# Designing a minibinder against a restriction-modification methyltransferase subunit

The target is the methyltransferase subunit of a type I restriction-modification system from Eubacteriales, or possibly one domain of it. The site combines a helix, strands and loops, including both ends of the chain.

Target sequence: MIRLLNVKKIDNLIVGNYCYEDKKDVGSFRYNIETDSYESVRYNAQDEKYNAAYGFGRIIQLLRQMVEYNTFPDHMVYMWY

Starting design, an 81-residue minibinder: SNHDDDNYGNPLSAAGQRMRNYERTVARLLAGESVDALRRRFEREDYAILKRHFPGLSPPFIRHLAREGFDAALAKARALQ

The two are predicted to dock like this:
Amino acid sequence: MIRLLNVKKIDNLIVGNYCYEDKKDVGSFRYNIETDSYESVRYNAQDEKYNAAYGFGRIIQLLRQMVEYNTFPDHMVYMWY
Amino acid sequence: SNHDDDNYGNPLSAAGQRMRNYERTVARLLAGESVDALRRRFEREDYAILKRHFPGLSPPFIRHLAREGFDAALAKARALQ
């Protein structure tokens, strides 16, 4: 699973933190809605080890869905079963 | 719910409750219970879990997540046959 934390929409940016499952290693992101791209990313330990291939590809999909559904919770859990 | 305790092993957490609903649903699909009945039950329960734990999520997004969850359970059951 993916945990999104401290999520805020500020103008055209979604900013926040992420981690995986019960792991405490937190990454951060600043996602630009208008350009559909990150302005900055700080990978967590799992994504650093696997060159963002641990689960980071799902993060942008969640952010795009939050935009699509016009919903910006301060935190959530996404289950990848 | 408490963000720091949100994990598969915590029965009070969103992740824990959703995982249990998923596991029960896979088991009942393997036992040959009706797919349509299990979809309705799963999606209703998953909606309730997400709404309770993440009230900031929009209803359409919660329904989307619940549909994905059942589709994952169905795919898992079919892979296990």

All structures and binding changes here are computational predictions, unconfirmed by measurement. Each trial mutates the current lead, initially the starting design. Residues belong to the binder unless identified as the target's.

## The helices and their neighboring loops

What happens with Y22->D/F61->H? The pair is predicted to destabilize the complex greatly. In the current lead, Y22 of helix 1 rests against target Y81, and F61 of helix 3 against target Q65, Y69, T71 and M76. The variant cannot be placed reliably. Both mutations make a contact surface more polar, and either could be responsible.

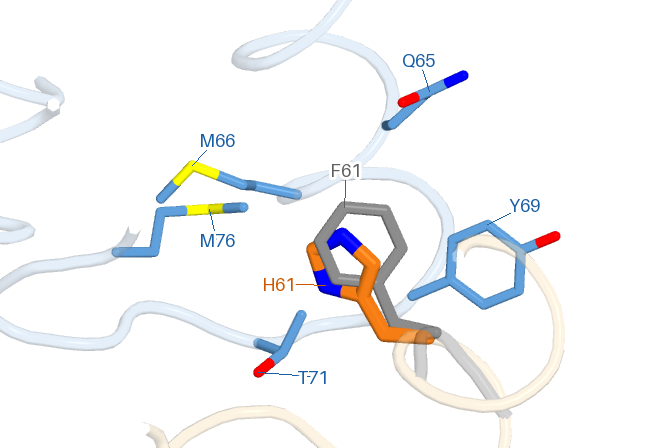
F61->H is laid onto the earlier pose near target Q65, Y69, T71 and M76, with the old side chain gray, the new one orange and target residues blue. In every panel, a dashed line is a polar contact in that particular model; the text counts only contacts that most of the models share.

How does F61->M fare? It scores about level with the current lead and is not kept. Methionine retains target Q65, Y69 and T71 and trades M76 for M66, suggesting that a flexible hydrophobic chain can replace this ring.

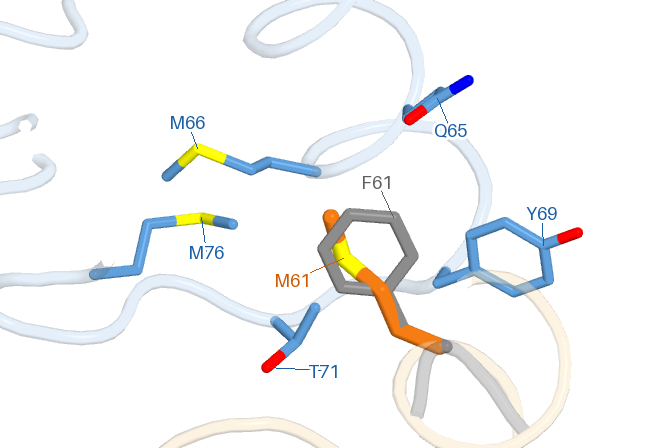
F61->M is shown with target Q65, M66, Y69, T71 and M76.

What does D6->N/S58->V do? This variant is a far poorer predicted binder. In the loops, D6 lies against target V77 and the backbone of S58 hydrogen-bonds to target T71. No dependable binding mode emerges after the change. The lost charge or valine's branching might matter, but this trial cannot separate them.

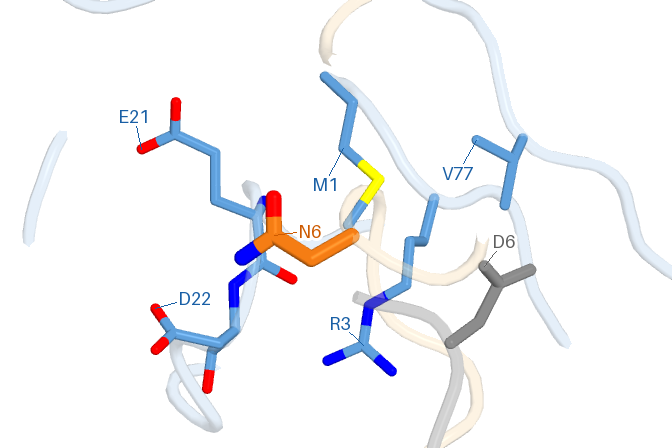
D6->N is overlaid on the earlier pose near target M1, R3, E21, D22 and V77.

What is the effect of F54->L? It is predicted to be very harmful. F54 reaches from a loop across target H75, M76 and V77, while the leucine variant has no trustworthy placement. Leucine is hydrophobic too, but may lack the broad, flat face needed to cover this stretch.

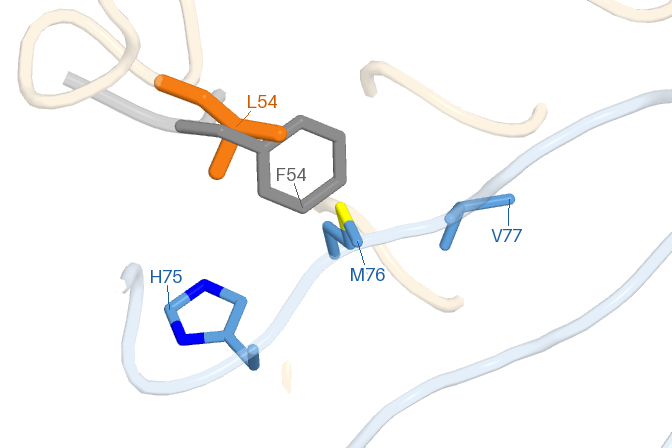
F54->L is shown beside target H75, M76 and V77.

## Helix 1 and the target's chain ends

Where does A15->K leave the design? It is expected to be a much weaker binder. A15 in helix 1 sits against target M1, and with lysine the arrangement of the complex becomes uncertain. A long, charged chain probably fits poorly where a methyl group meets methionine.

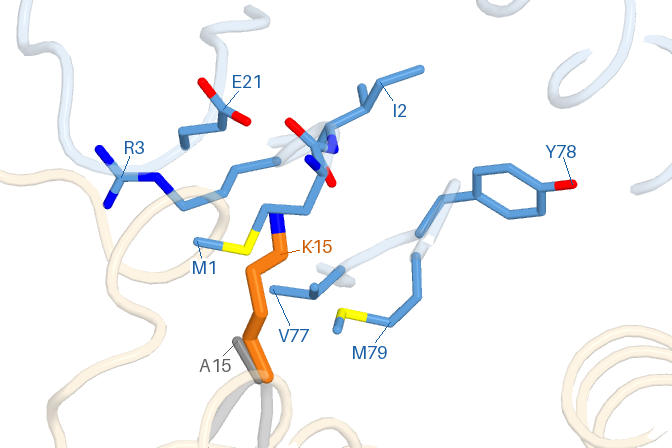
A15->K is laid onto the earlier pose near target M1, R3, E21, V77 and M79.

And R18->M, one turn along the helix? It is predicted to stabilize the complex and joins the current lead. Both side chains touch target M79, but methionine does so without a charge, which plausibly suits that nonpolar neighbor. Elsewhere, D6 takes over from H3 in making a backbone hydrogen bond to target R3. H3 also stops resting on target L5 and H75, while S58 settles against target T71.

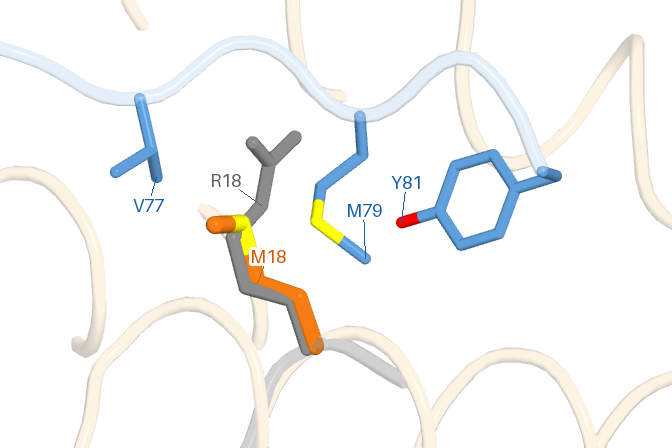
R18->M is shown with target V77, M79 and Y81.

What comes of Y22->F/R41->E? The variant is a better predicted binder, and both mutations are carried forward. F22 meets target Y81 as tyrosine did, and position 41 in helix 2 has no lasting target contact before or after. Y8 gains a hydrogen bond to target E21, while D6 loses its bond to target R3. This trial alone cannot assign the credit.

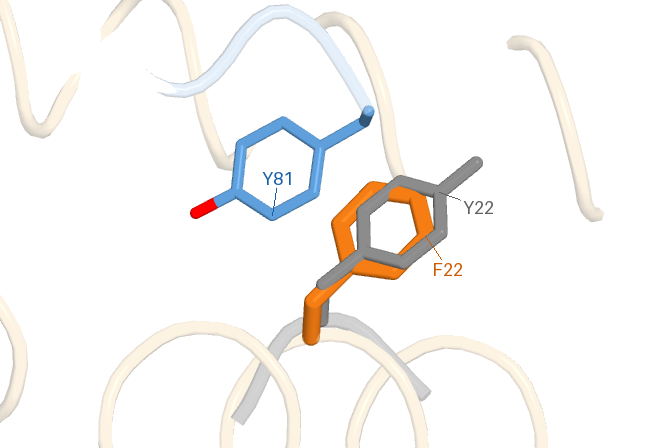
Y22->F is shown next to target Y81.

What about the reversal F22->Y? It is predicted to be harmless but no help, so F22 stays. Either ring lies against target Y81, and the hydroxyl seems unimportant. That points to R41->E as the likelier source of the previous gain, although direct contacts do not explain how.

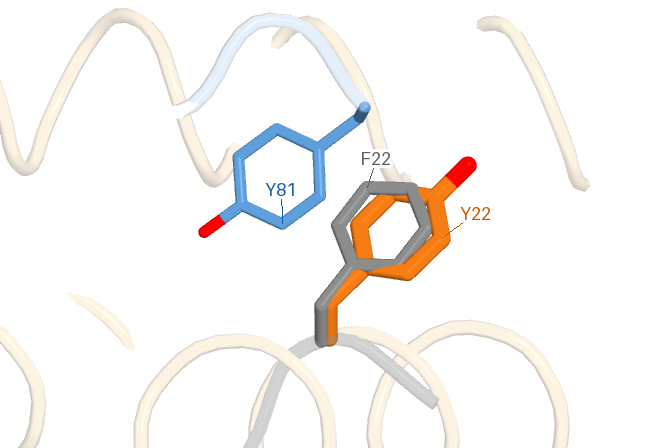
F22->Y is shown next to target Y81.

## The binder's loops

How does Y8->F compare? It scores below the current lead. In the first loop, Y8 touches target M1 and M79 and hydrogen-bonds to the target's M1 backbone and E21. Phenylalanine touches all three but forms neither bond, while D6 regains its backbone bond to target R3. Keeping a bulky ring here without its polar tip may be the cost.

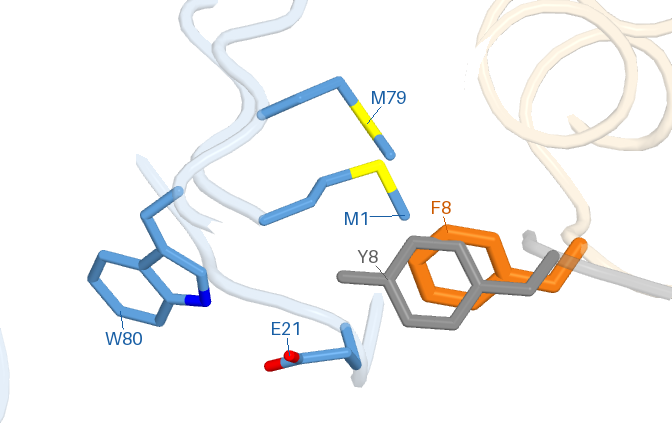
Y8->F is shown among target M1, E21, M79 and W80.

What follows from D5->S/F54->K? The result is expected to be a far weaker binder, and its position on the target is unresolved. D5 only grazes target K24, whereas F54 covers target H75, M76 and V77. Since leucine alone was so costly at 54, lysine is the likelier cause, though it is not isolated.

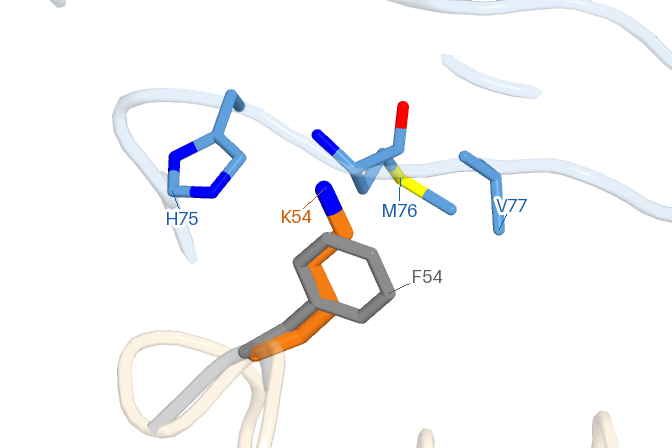
F54->K is overlaid on the earlier pose beside target H75, M76 and V77.

How does D5->Q/L57->E turn out? It scores far below the current lead, with no convincing model of the complex. Besides altering the marginal contact of D5 with target K24, it replaces a leucine that leans on target P73. A carboxylate is probably a poor partner for proline's nonpolar ring, but either mutation may contribute.

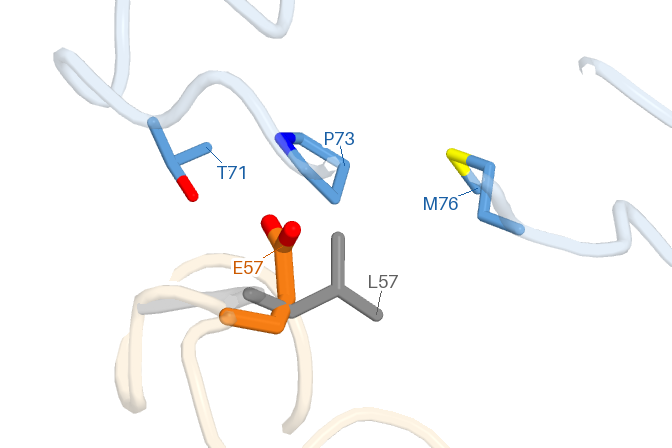
L57->E is laid onto the earlier pose near target T71, P73 and M76.

What does Y8->L change? Predicted binding stays about the same, and Y8 is retained. Leucine loses both of tyrosine's hydrogen bonds and only brushes target M1, E21 and M79. Those bonds therefore seem dispensable, and their loss cannot by itself account for the phenylalanine result. The contacts leave leucine's better showing unexplained.

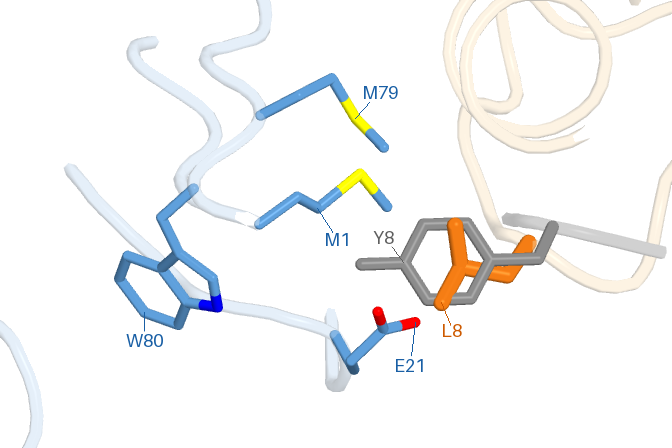
Y8->L is shown among target M1, E21, M79 and W80.

What happens with F54->M? It is predicted to destabilize the complex severely. No reliable placement remains to show what becomes of the contacts with target H75, M76 and V77. Methionine could replace phenylalanine at 61, but here it joins leucine in suggesting that ring shape matters beyond hydrophobicity.

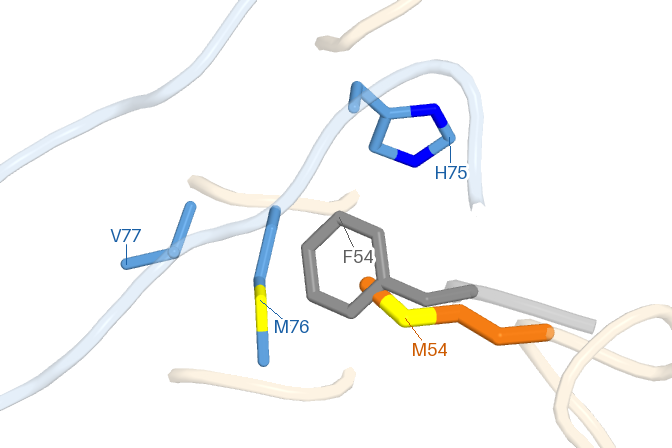
F54->M is shown beside target H75, M76 and V77.

## Helix 3 and the rim of the interface

What is the outcome of G69->D? It is a much poorer predicted binder. G69 in helix 3 only skims target Y81, yet the aspartate variant cannot be positioned with confidence. So light a contact explains little, though there may be no room for a charged side chain.

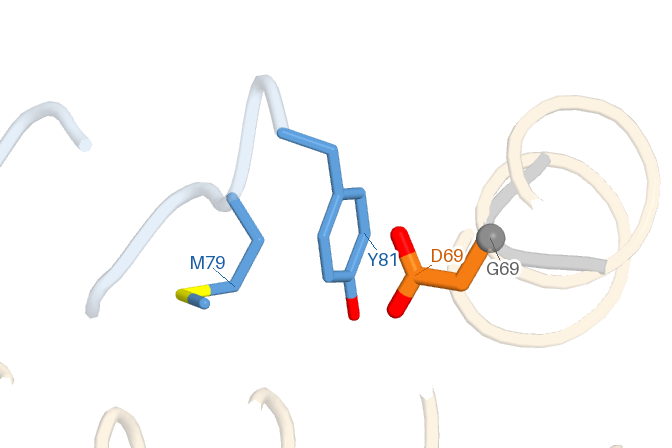
G69->D is overlaid on the earlier pose near target M79 and Y81.

How does S58->N/H64->W perform? The pair is predicted to be harmful. N58 keeps serine's contacts with target T71 and adds a hydrogen bond to the target's Y69 backbone. In helix 3, H64 hydrogen-bonds to target Q65 and touches target Y69, whereas W64 drops that bond and spreads over target L62, Q65, Y69 and Y78.

F61 also picks up target L62 and M66, and D6 bonds to target R3, but Y8 loses its bond to target E21. The added contact may not make up for the lost hydrogen bonds, and neither mutation can be singled out.

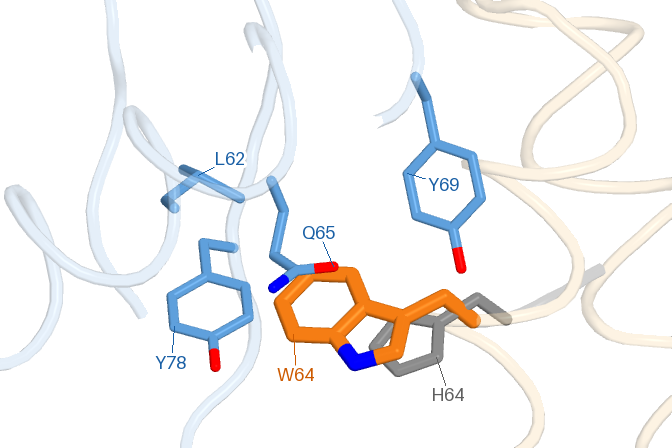
H64->W is shown with target L62, Q65, Y69 and Y78.

What about S58->Y? It is expected to be a far weaker binder. Serine nestles against target T71 and hydrogen-bonds to it through the backbone, while the tyrosine variant has no credible binding mode. Every replacement tried here is larger than serine and appears in a poorer variant, suggesting tight space, though only tyrosine is tested alone.

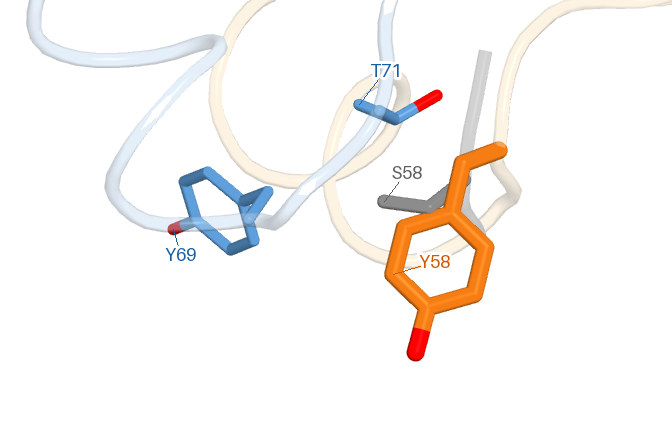
S58->Y is shown near target Y69 and T71.

What does D46->E do? It scores roughly even with the current lead and is not adopted. D46 in helix 2 hardly reaches target Y81, while the longer glutamate hydrogen-bonds to it. E68 also gains a salt bridge with target R58, but D6 leaves target V77. The new polar contacts may do little more than replace interactions with water.

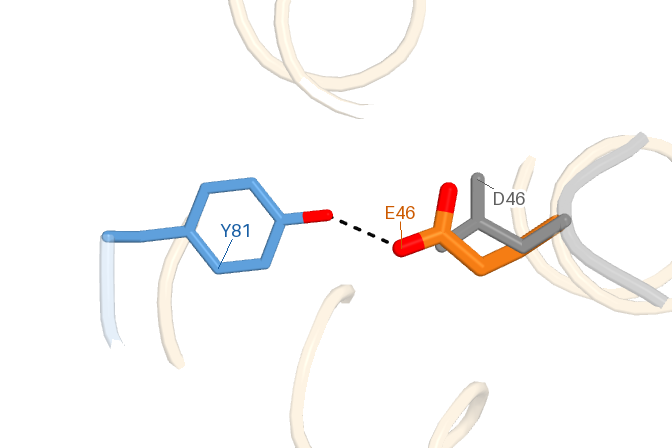
D46->E is shown next to target Y81.

And D4->A? It is predicted to be harmless, with no gain, so D4 stays. Neither residue keeps up a contact with the target from this loop position, which fits the lack of effect.

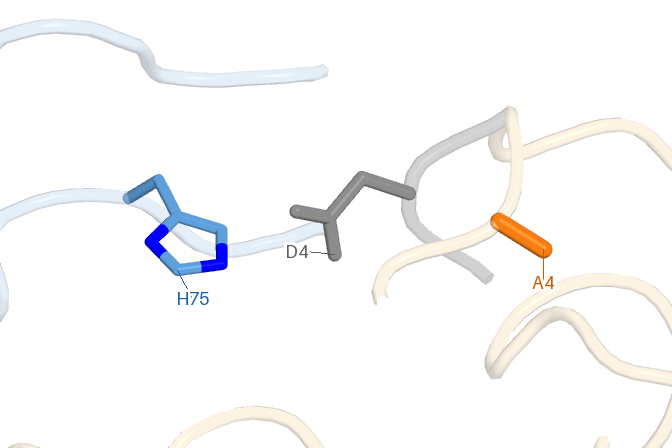
D4->A is shown with target H75.

## What the target wants from a binder

The best design carries R18->M/Y22->F/R41->E. It is expected to be a far stronger binder than the starting design, and its interface is predicted with confidence.

Final sequence: SNHDDDNYGNPLSAAGQMMRNFERTVARLLAGESVDALRREFEREDYAILKRHFPGLSPPFIRHLAREGFDAALAKARALQ

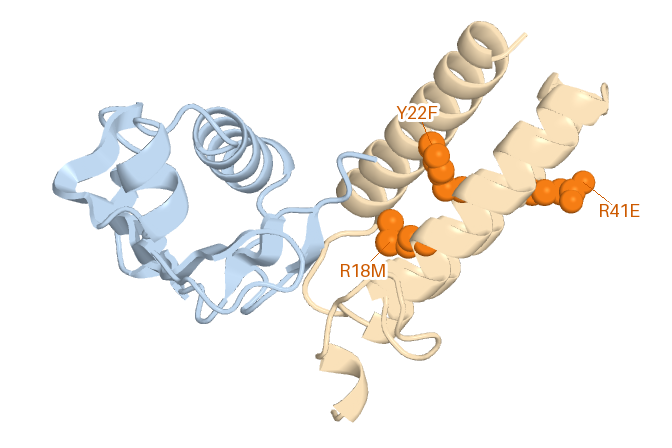
The whole final complex is shown with the target pale blue, the binder pale orange and side chains that differ from the start as orange spheres.

The predictions favor a largely nonpolar face on helix 1: small A15 against target M1, uncharged M18 against target M79, and phenylalanine or tyrosine at 22 against target Y81. M19, never varied, touches both of the last two. Nearby, position 8 accepts tyrosine or leucine better than phenylalanine. E41 is worth keeping, though it makes no steady target contact.

Along the target's T71 to V77 stretch, the predictions favor aromatic F54 and small S58, and probably a hydrophobic residue at 57. Against the target's helix, either phenylalanine or methionine serves at 61. The final model also retains hydrogen bonds from H64 to target Q65 and from E68 to target Y78, neither tested in isolation.

The predictions argue against removing the ring at 54, adding bulk at 58, and placing lysine at 15 or aspartate at 69. Extra contacts alone do not ensure better predicted binding, and even a position that scarcely meets the target can be sensitive to change.